# Pairing a minibinder with an esterase strand

How does a small protein hold on to an extended strand? The strand's backbone needs hydrogen-bond partners in the right register, while its greasy, polar and charged side chains each need suitable neighbours. That is the problem facing a 93-residue minibinder at this site on an esterase from Myxococcota. All structures and outcomes here are computed predictions, judged at the interface rather than measured.

The target sequence, possibly one domain of the enzyme: MEQQTSAKTHVIYLLGPYRIPGFHGERNVRVYLPDEGARDGRPSPVLFLFDGQNVFHDDPSYSGGWHLHEAVRDLADRGLEAPVLVGIDHGGPERLTELSPFQGDGSEGKLDGLLGWLTSEIVPAVQERFAVRRDPASTAIGGASMGGLAALYAHWRCPGVFGAALCMSPSLWFAERKIFDVLASLAVPTSSRLYVDAGAQEDGGSVLRDAARLVEQLRQQGYREDNLLFCLDEDGTHSEDAWRRRAPGALQFLFTGAAREPQDGVGAPEGSQQAA

The starting binder: SIKSVPIEQLKTIKTKDDVKSKTFYLNLKKGESDEVSFKNGDLEMTVEVYFDEDEIVYVYVYDSDGNEIDSVKFNVKGLEGLVLLLIDAIDVN

The two are predicted to dock like this:
């Protein structure tokens, strides 16, 4: 056959709906396995992601998903370590409040409650139903914008569960940048791997400046190139298209290579040169 | 700068080498099967799904001539529920 239709099929499990105590409504959890057959019987790493509605395809939103299923499928097809993706749907109008570690006025946010549910109910449910690794070093939490802030916070608050974080365009400005004081007051996780990025075209460059400040603070706390990657996207906007574009490099940093486990990592890529 | 080609072009494709994407919700129980056909522009496909007694789900994708153009299988440890299939297809002319 010289010409024919070709197809690639992706399977996304919808777990739920769940009711979270103290939260409005119901929500699903979306699970994608990049390698439907167990690779040599080995369990996969796992990436939990806020904003599960945005993790995959554009359905139902026209403005677009991050298409992370495609990025991890490509890693798996190339024989590289690829995580199982676990998207946590947000509560619609309540999203900002649910992902906030604190309120805009400084009062307590709802993120600690969401993390309590995530770690006590969803993480174990995924570990029971799917062949995933259970150690913190193989378990990441991630998101973009407020989800990026939430992922950063979750890694610090739950380091015994999430040993890595994917923080795209994190909303570090939130609540007068209180996150910087919080991270300075908490113990640095003993096993940690962080990806942080920002687009230079976001909010007049303020997202990039805050991300650079975060990276500098992390380096003063002992992070180095083997466990911290900062990606500057010179043309990047605050958009799903930009996060989609940056995701393959982020996933490769977080999940491939020997540097993922020891603090003396090897070959961690320079984020700024890769972003340029 | 970093740029990528958006795959969501499938929903608004206007080129001769269109890539089409379609999402299906599957709610299968052990021992059940289902089949659905769809058209997306000039692209016609049939999707056949079978959930066997060993907790394996088989998915087969056929073109309009009945040729198998993709397949996948996955294991669900007694899982019952909703499954989302996302199929990216290219009609190579």
């Amino acid at each position: 056959m010289e010409q024919q239709t070709s197809a690639k099929t992706h399977v996304i499990y919808l777990l739920g709906p769940y009711r979270i105590p103290g939260f409005h409504g119901e929500r699903n959890v979306r699970v994608y396995l990049p390698d439907e057959g167990a690779r040599d019987g080995r369990p996969s790493p796992v990436l939990f992601l806020f904003d599960g509605q945005n993790v995959f395809h554009d359905d139902p939103s026209y403005s677009g998903g991050w298409h992370l299923h495609e990025a991890v499928r490509d890693l798996a097809d190339r024989g590289l370590e690829a995580p199982v993706l676990v998207g946590i749907d947000h509560g619609g109008p309540e999203r900002l409040t649910e992902l906030s570690p604190f309120q805009g006025d400084g009062s307590e946010g709802k993120l600690d409650g969401l993390l309590g549910w995530l770690t006590s109910e969803i993480v174990p449910a995924v570990q029971e139903r799917f062949a995933v690794r259970r150690d913190p070093a193989s378990t990441a939490i991630g998101g973009a914008s407020m989800g990026g802030l939430a992922a950063l916070y979750a890694h610090w608050r739950c380091p015994g569960v999430f040993g890595a974080a994917l923080c795209m365009s994190p909303s570090l400005w939130f609540a007068e940048r209180k996150i910087f004081d919080v991270l300075a007051s908490l113990a640095v996780p003993t096993s940690s791997r962080l990806y942080v990025d920002a687009g230079a075209q976001e909010d007049g460059g303020s997202v990039l400046r805050d991300a650079a400040r975060l990276v500098e603070q992390l380096r003063q706390q002992g992070y180095r190139e083997d466990n911290l990657l900062f990606c500057l996207d010179e043309d990047g906007t605050h958009s799903e298209d930009a996060w989609r574009r940056r995701a393959p490099g982020a996933l490769q940093f977080l999940f491939t290579g020997a540097a993922r486990e020891p603090q003396d990592g090897v070959g961690a890529p320079e984020g700024s040169q890769q972003a340029a | 700068s970093i740029k990528s080609v958006p795959i969501e072009q499938l929903k608004t494709i206007k080129t001769k080498d269109d890539v089409k994407s379609k999402t299906f919700y599957l709610n299968l129980k052990k021992g059940e099967s289902d089949e659905v056909s769809f058209k997306n522009g000039d692209l016609e496909m049939t999707v056949e799904v079978y959930f066997d007694e060993d907790e394996i789900v088989y998915v087969y994708v056929y073109d309009s001539d009945g040729n198998e153009i993709d397949s996948v299988k996955f294991n669900v440890k007694g899982l019952e529920g909703l499954v989302l299939l996302l199929i990216d297809a290219i009609d190579v002319n």

The binder's seventh strand pairs with the target backbone between Gln4 and Leu14, and its sixth strand adds side chains alongside. Each variant is made from the baseline, the best design so far, and its edits carry forward only if it comes out ahead.

## The binder's amino terminus and pairing strand

What does I7F do, given that binder Ile7, in the first strand, has no steady target contact? It is predicted to be damaging. No reliable pose emerges, perhaps because the ring disturbs the binder's own fold.

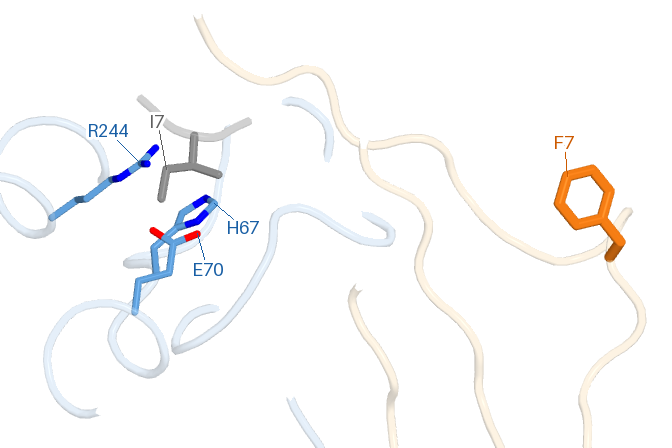
I7F with target His67, Glu70 and Arg244, showing the old side chain in gray, the new in orange and target residues in blue. Only one of the repeated predictions is pictured each time, with dashes for its possible hydrogen bonds; a bond that most other predictions lack is treated as absent in the text.

What about K3E, which reverses the charge of binder Lys3, a loop residue also lacking a steady partner? The prediction is level with the baseline. Glu3 stays free too, although binder Asp91 gains a hydrogen bond to target Gln3.

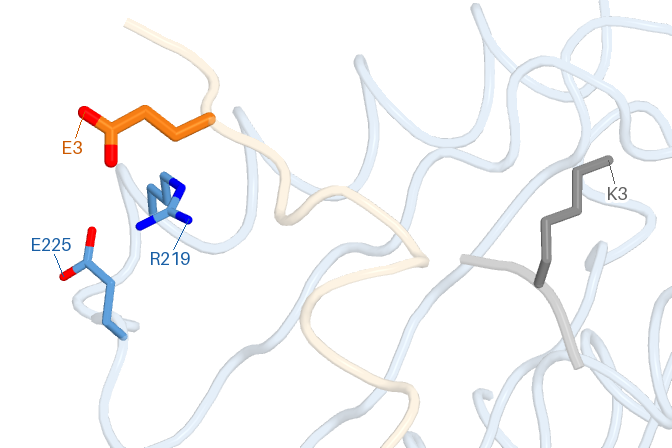
K3E with target Arg219 and Glu225.

How do S1R, E8D and I90L fare together? Of these binder positions, only Ile90 holds the target, pairing backbones with its Ser6. The variant comes out far behind, with no dependable pose, and no single edit can be blamed.

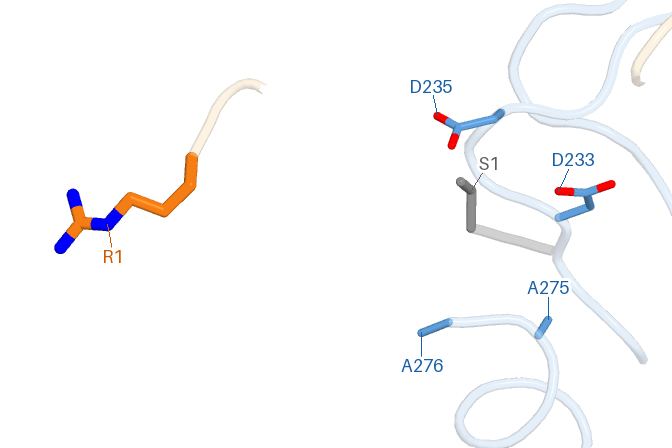
S1R with target Asp233, Asp235, Ala275 and Ala276.

And if I90L comes with L85T, where binder Leu85 rests against target Val11? This is predicted to be severely damaging, and the binder cannot be placed confidently. Threonine may remove useful hydrophobic cover, but I90L, present in both setbacks, is also suspect.

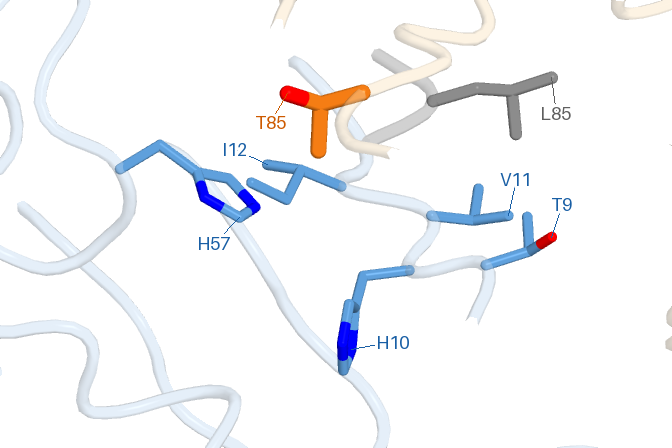
L85T with target Thr9, His10, Val11 and Ile12.

What follows from P6A, L85M and V92I? Binder Pro6 has no steady partner, Leu85 meets target Val11, and Val92 pairs with and leans on target Gln4. The variant falls far behind in the prediction. Its pose is uncertain, so contacts offer no explanation.

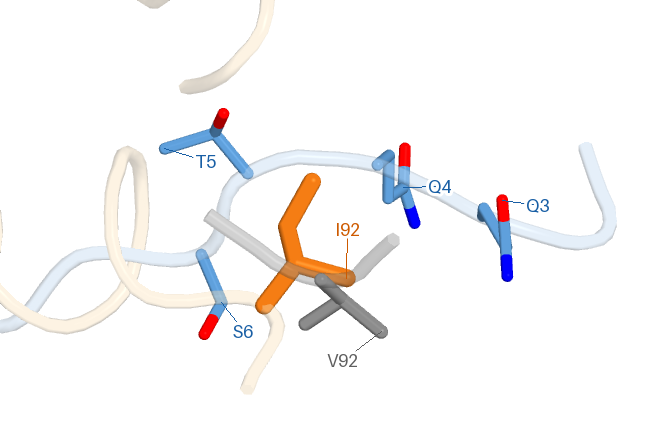
V92I with target Gln3, Gln4, Thr5 and Ser6.

## Around target Tyr13 and Leu14

What happens with L82K, when binder Leu82 both pairs backbones with target Leu14 and lies against it? The variant comes out far ahead and becomes the baseline. Lys82 only grazes Leu14, but the pose shifts, and binder Lys77 settles against target Tyr13, Arg129 and Phe130. The benefit probably comes from this rearrangement.

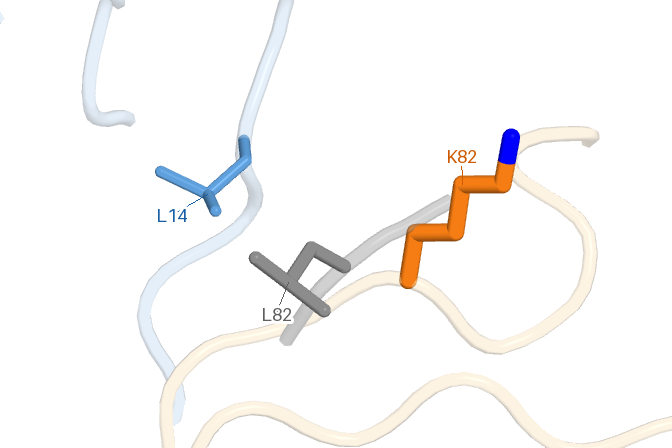
L82K with target Leu14.

How does the binder's loop respond to K77E? Besides that packing, Lys77 hydrogen-bonds to the backbone of target Arg39 and, through its own backbone, to target Arg129. The edit is predicted to be damaging. In a shifted pose, Glu77 merely brushes Arg129, suggesting that a shorter, acidic chain cannot replace lysine's long hydrocarbon stem against the rings.

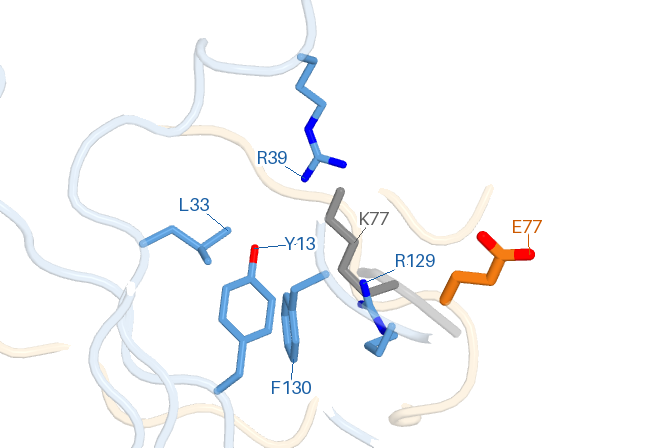
K77E with target Tyr13, Arg39, Arg129 and Phe130.

What if that position takes K77M, along with D70L? Binder Asp70 touches target Ala7 and Lys8 and hydrogen-bonds to Thr9. The pair is predicted to be tolerated, leaving the baseline unchanged. The pose moves, Leu70 trades hydrogen bonds for packing, and Met77 keeps target Tyr13 and Phe130. A long, greasy stem may therefore matter more than positive charge, though the two edits could offset each other.

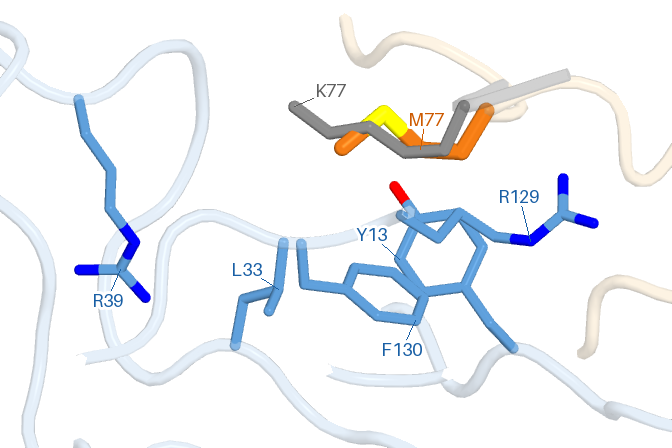
K77M with target Tyr13, Arg39, Arg129 and Phe130.

## Along the binder's sixth and seventh strands

Where do P6I, D70H and V72I lead? Binder Pro6 is free, Asp70 bonds to target Thr9, and Val72 covers target Thr9 and Val11. The variant comes out behind. In the altered pose, His70 keeps a bond to Thr9 but loses the one to its backbone, while Ile72 leaves Val11. Either loss could contribute.

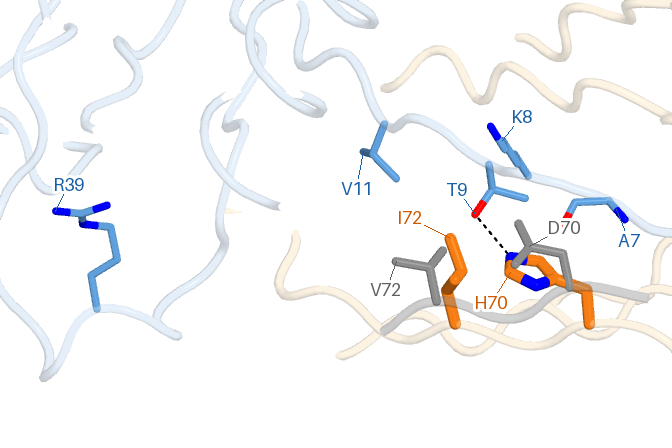
D70H and V72I with target Ala7, Lys8, Thr9 and Val11.

What does a larger ring do in F74W, where binder Phe74 lies on target Val11 and Tyr13? It is predicted to be highly damaging. Trp74 keeps both partners, reaches target Arg39 and hydrogen-bonds to Tyr13. However, the pose shifts, and binder Asn75 and Lys77 lose their hold on Tyr13. The extra bulk seems to displace its neighbours.

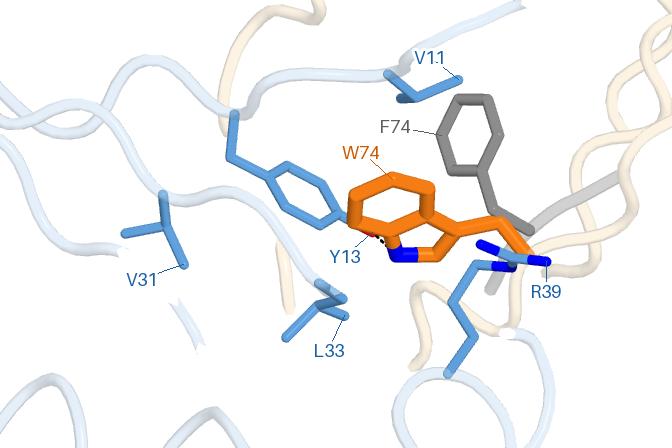
F74W with target Val11, Tyr13 and Arg39.

How about E8Q, K77D and L86Q? Binder Glu8 is free, Lys77 meets the target's aromatic rings, and Leu86 pairs with target His10 while touching His57 and His69. The variant comes out behind. As the pose shifts, Gln86 gains hydrogen bonds to target His57, His69 and Glu70, and Gln8 pairs backbones with target Phe230, but Asp77 loses the aromatic packing. The new bonds may not repay that loss and the cost of shedding water.

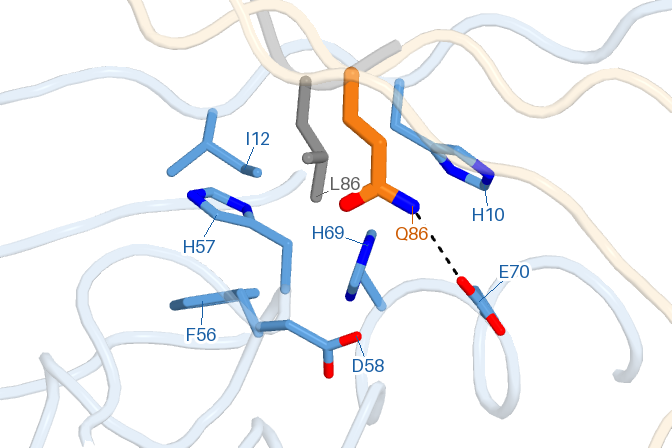
L86Q with target His10, His57, His69 and Glu70.

What comes of K73D with D91E? Binder Lys73 bonds through its backbone to target Arg39, and Asp91 skims target Gln3 and Gln4. The pair is predicted to be advantageous and joins the baseline. The pose shifts, Asp73 has no steady partner, and Glu91 adds only a light touch on target Thr5, so these contacts do not explain the gain.

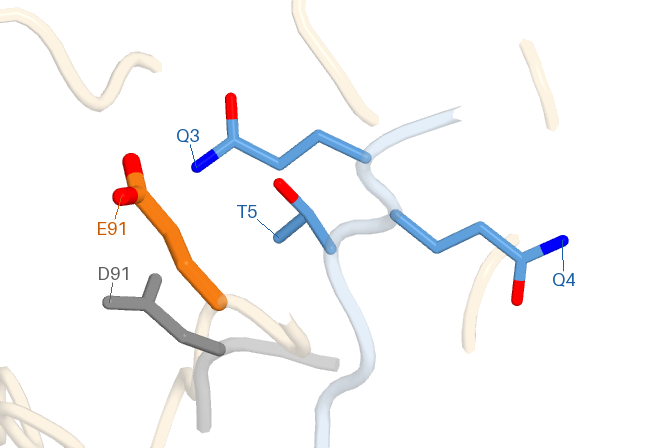
D91E with target Gln3, Gln4 and Thr5.

## The binder's connecting loop and its flanking strands

What is the effect of E8M, F74M and G78R? Binder Glu8 is free, Phe74 spans target Val11 and Tyr13, and Gly78 just reaches target Arg129. The variant comes out far behind. Arg78 forms a salt bridge with target Glu128, but binder Met74, Asn75 and Lys77 all lose Tyr13. Together with the tryptophan result, this suggests that phenylalanine's particular shape matters.

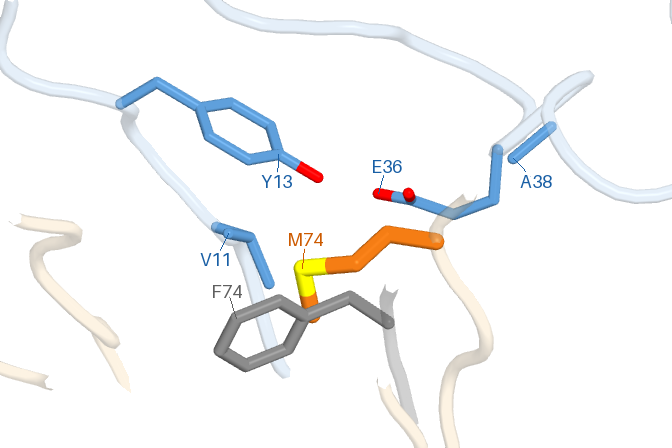
F74M with target Val11, Tyr13 and Glu36.

How do P6V, L79Y and E91F compare? Binder Leu79 nestles among target Tyr13, Leu15 and Arg129, while Pro6 and Glu91 make only glancing contacts. The edits are predicted to be tolerated, and the baseline stands. Tyr79 bonds to the backbone of target Leu14 and Phe91 rests on target Thr5, gains perhaps balanced by contacts lost at binder Tyr25 and Lys77.

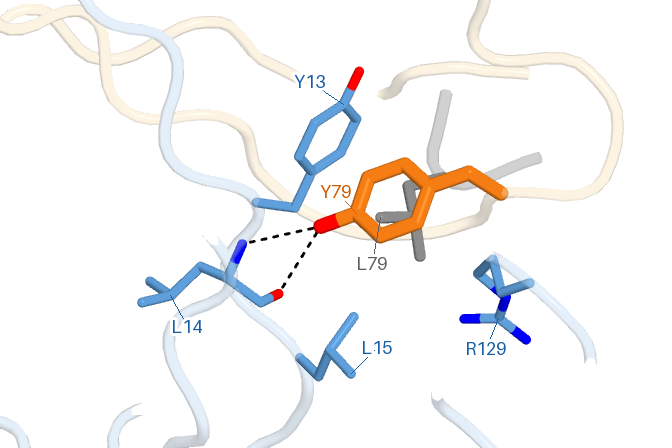
L79Y with target Tyr13, Leu14, Leu15 and Arg129.

What if the same leucine takes L79F, alongside Q9M and F38H at binder positions without steady target contacts? This is predicted to be strongly advantageous and becomes the baseline. Phe79 keeps leucine's partners and adds target Leu14, although binder Tyr25 and Lys77 again lose contacts. Broader hydrophobic cover is a plausible cause, but Met9 and His38, still off the interface, could act through the fold.

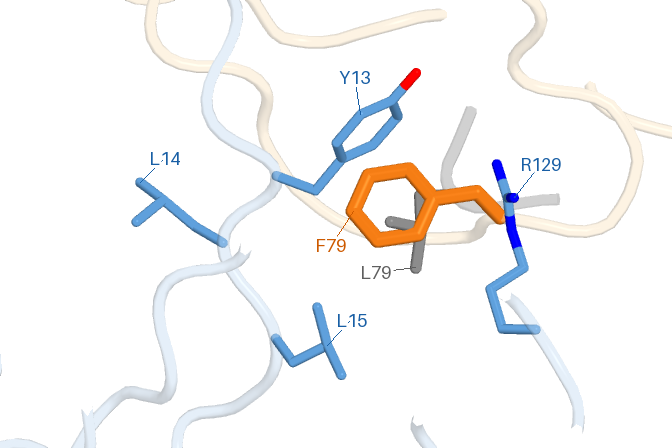
L79F with target Tyr13, Leu14, Leu15 and Arg129.

What does I87Y bring, where binder Ile87 lightly touches target Lys8 and Thr9? The variant lands far behind in the prediction. Tyr87 presses on Thr9, while binder Phe79 loses target Arg129 and binder Leu86 loses target His69. The ring may disturb the fit along the strand.

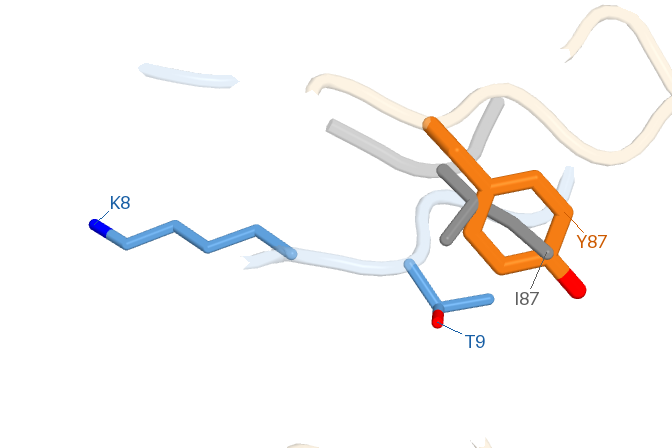
I87Y with target Lys8 and Thr9.

And what of I87S there, combined with F74Y, which adds a hydroxyl to the binder ring over target Val11 and Tyr13? The pair is predicted to be severely damaging, and no trustworthy pose results. Both edits add polarity, which may upset packing, but their effects cannot be separated.

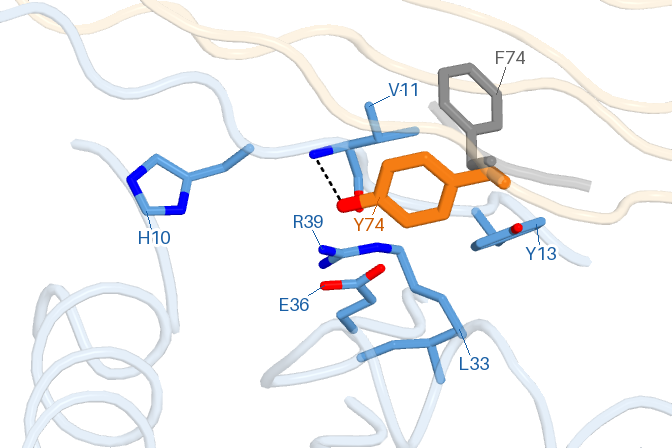
F74Y with target Val11, Tyr13, Glu36 and Arg39.

## The whole interface

The best design carries Q9M, F38H, K73D, L79F, L82K and D91E, and comes out far ahead of the start, with a confidently predicted interface.

Its sequence: SIKSVPIEMLKTIKTKDDVKSKTFYLNLKKGESDEVSHKNGDLEMTVEVYFDEDEIVYVYVYDSDGNEIDSVDFNVKGFEGKVLLLIDAIEVN

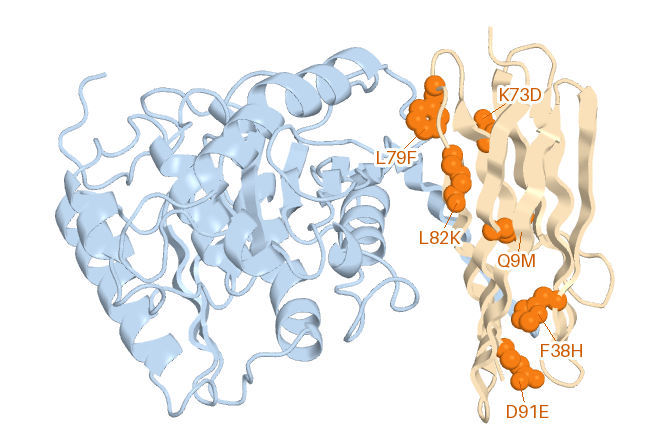
The final complex, with the target pale blue, the binder pale orange and side chains that differ from the start as orange spheres.

What, then, does this target want? The predictions favor a strand whose binder positions 82, 84, 86, 88, 90 and 92 pair backbones with target Leu14, Ile12, His10, Lys8, Ser6 and Gln4. Around that ladder they favor hydrophobic cover: binder Val72 and Leu85 on target Val11, Phe74 across target Val11 and Tyr13, and Leu86 against target His57 and His69. Near target Leu14, they prefer lysine to leucine at binder position 82 and, on less direct evidence, phenylalanine at 79.

They disfavor tryptophan at binder position 74, tyrosine at 87, phenylalanine at 7 and acidic residues at 77. Other replacements at 74, and those at 85 and 90, also warrant caution, although they appear only in combinations. An added hydrogen bond or salt bridge seems to be worth little here if the packing around target Tyr13 is lost in exchange.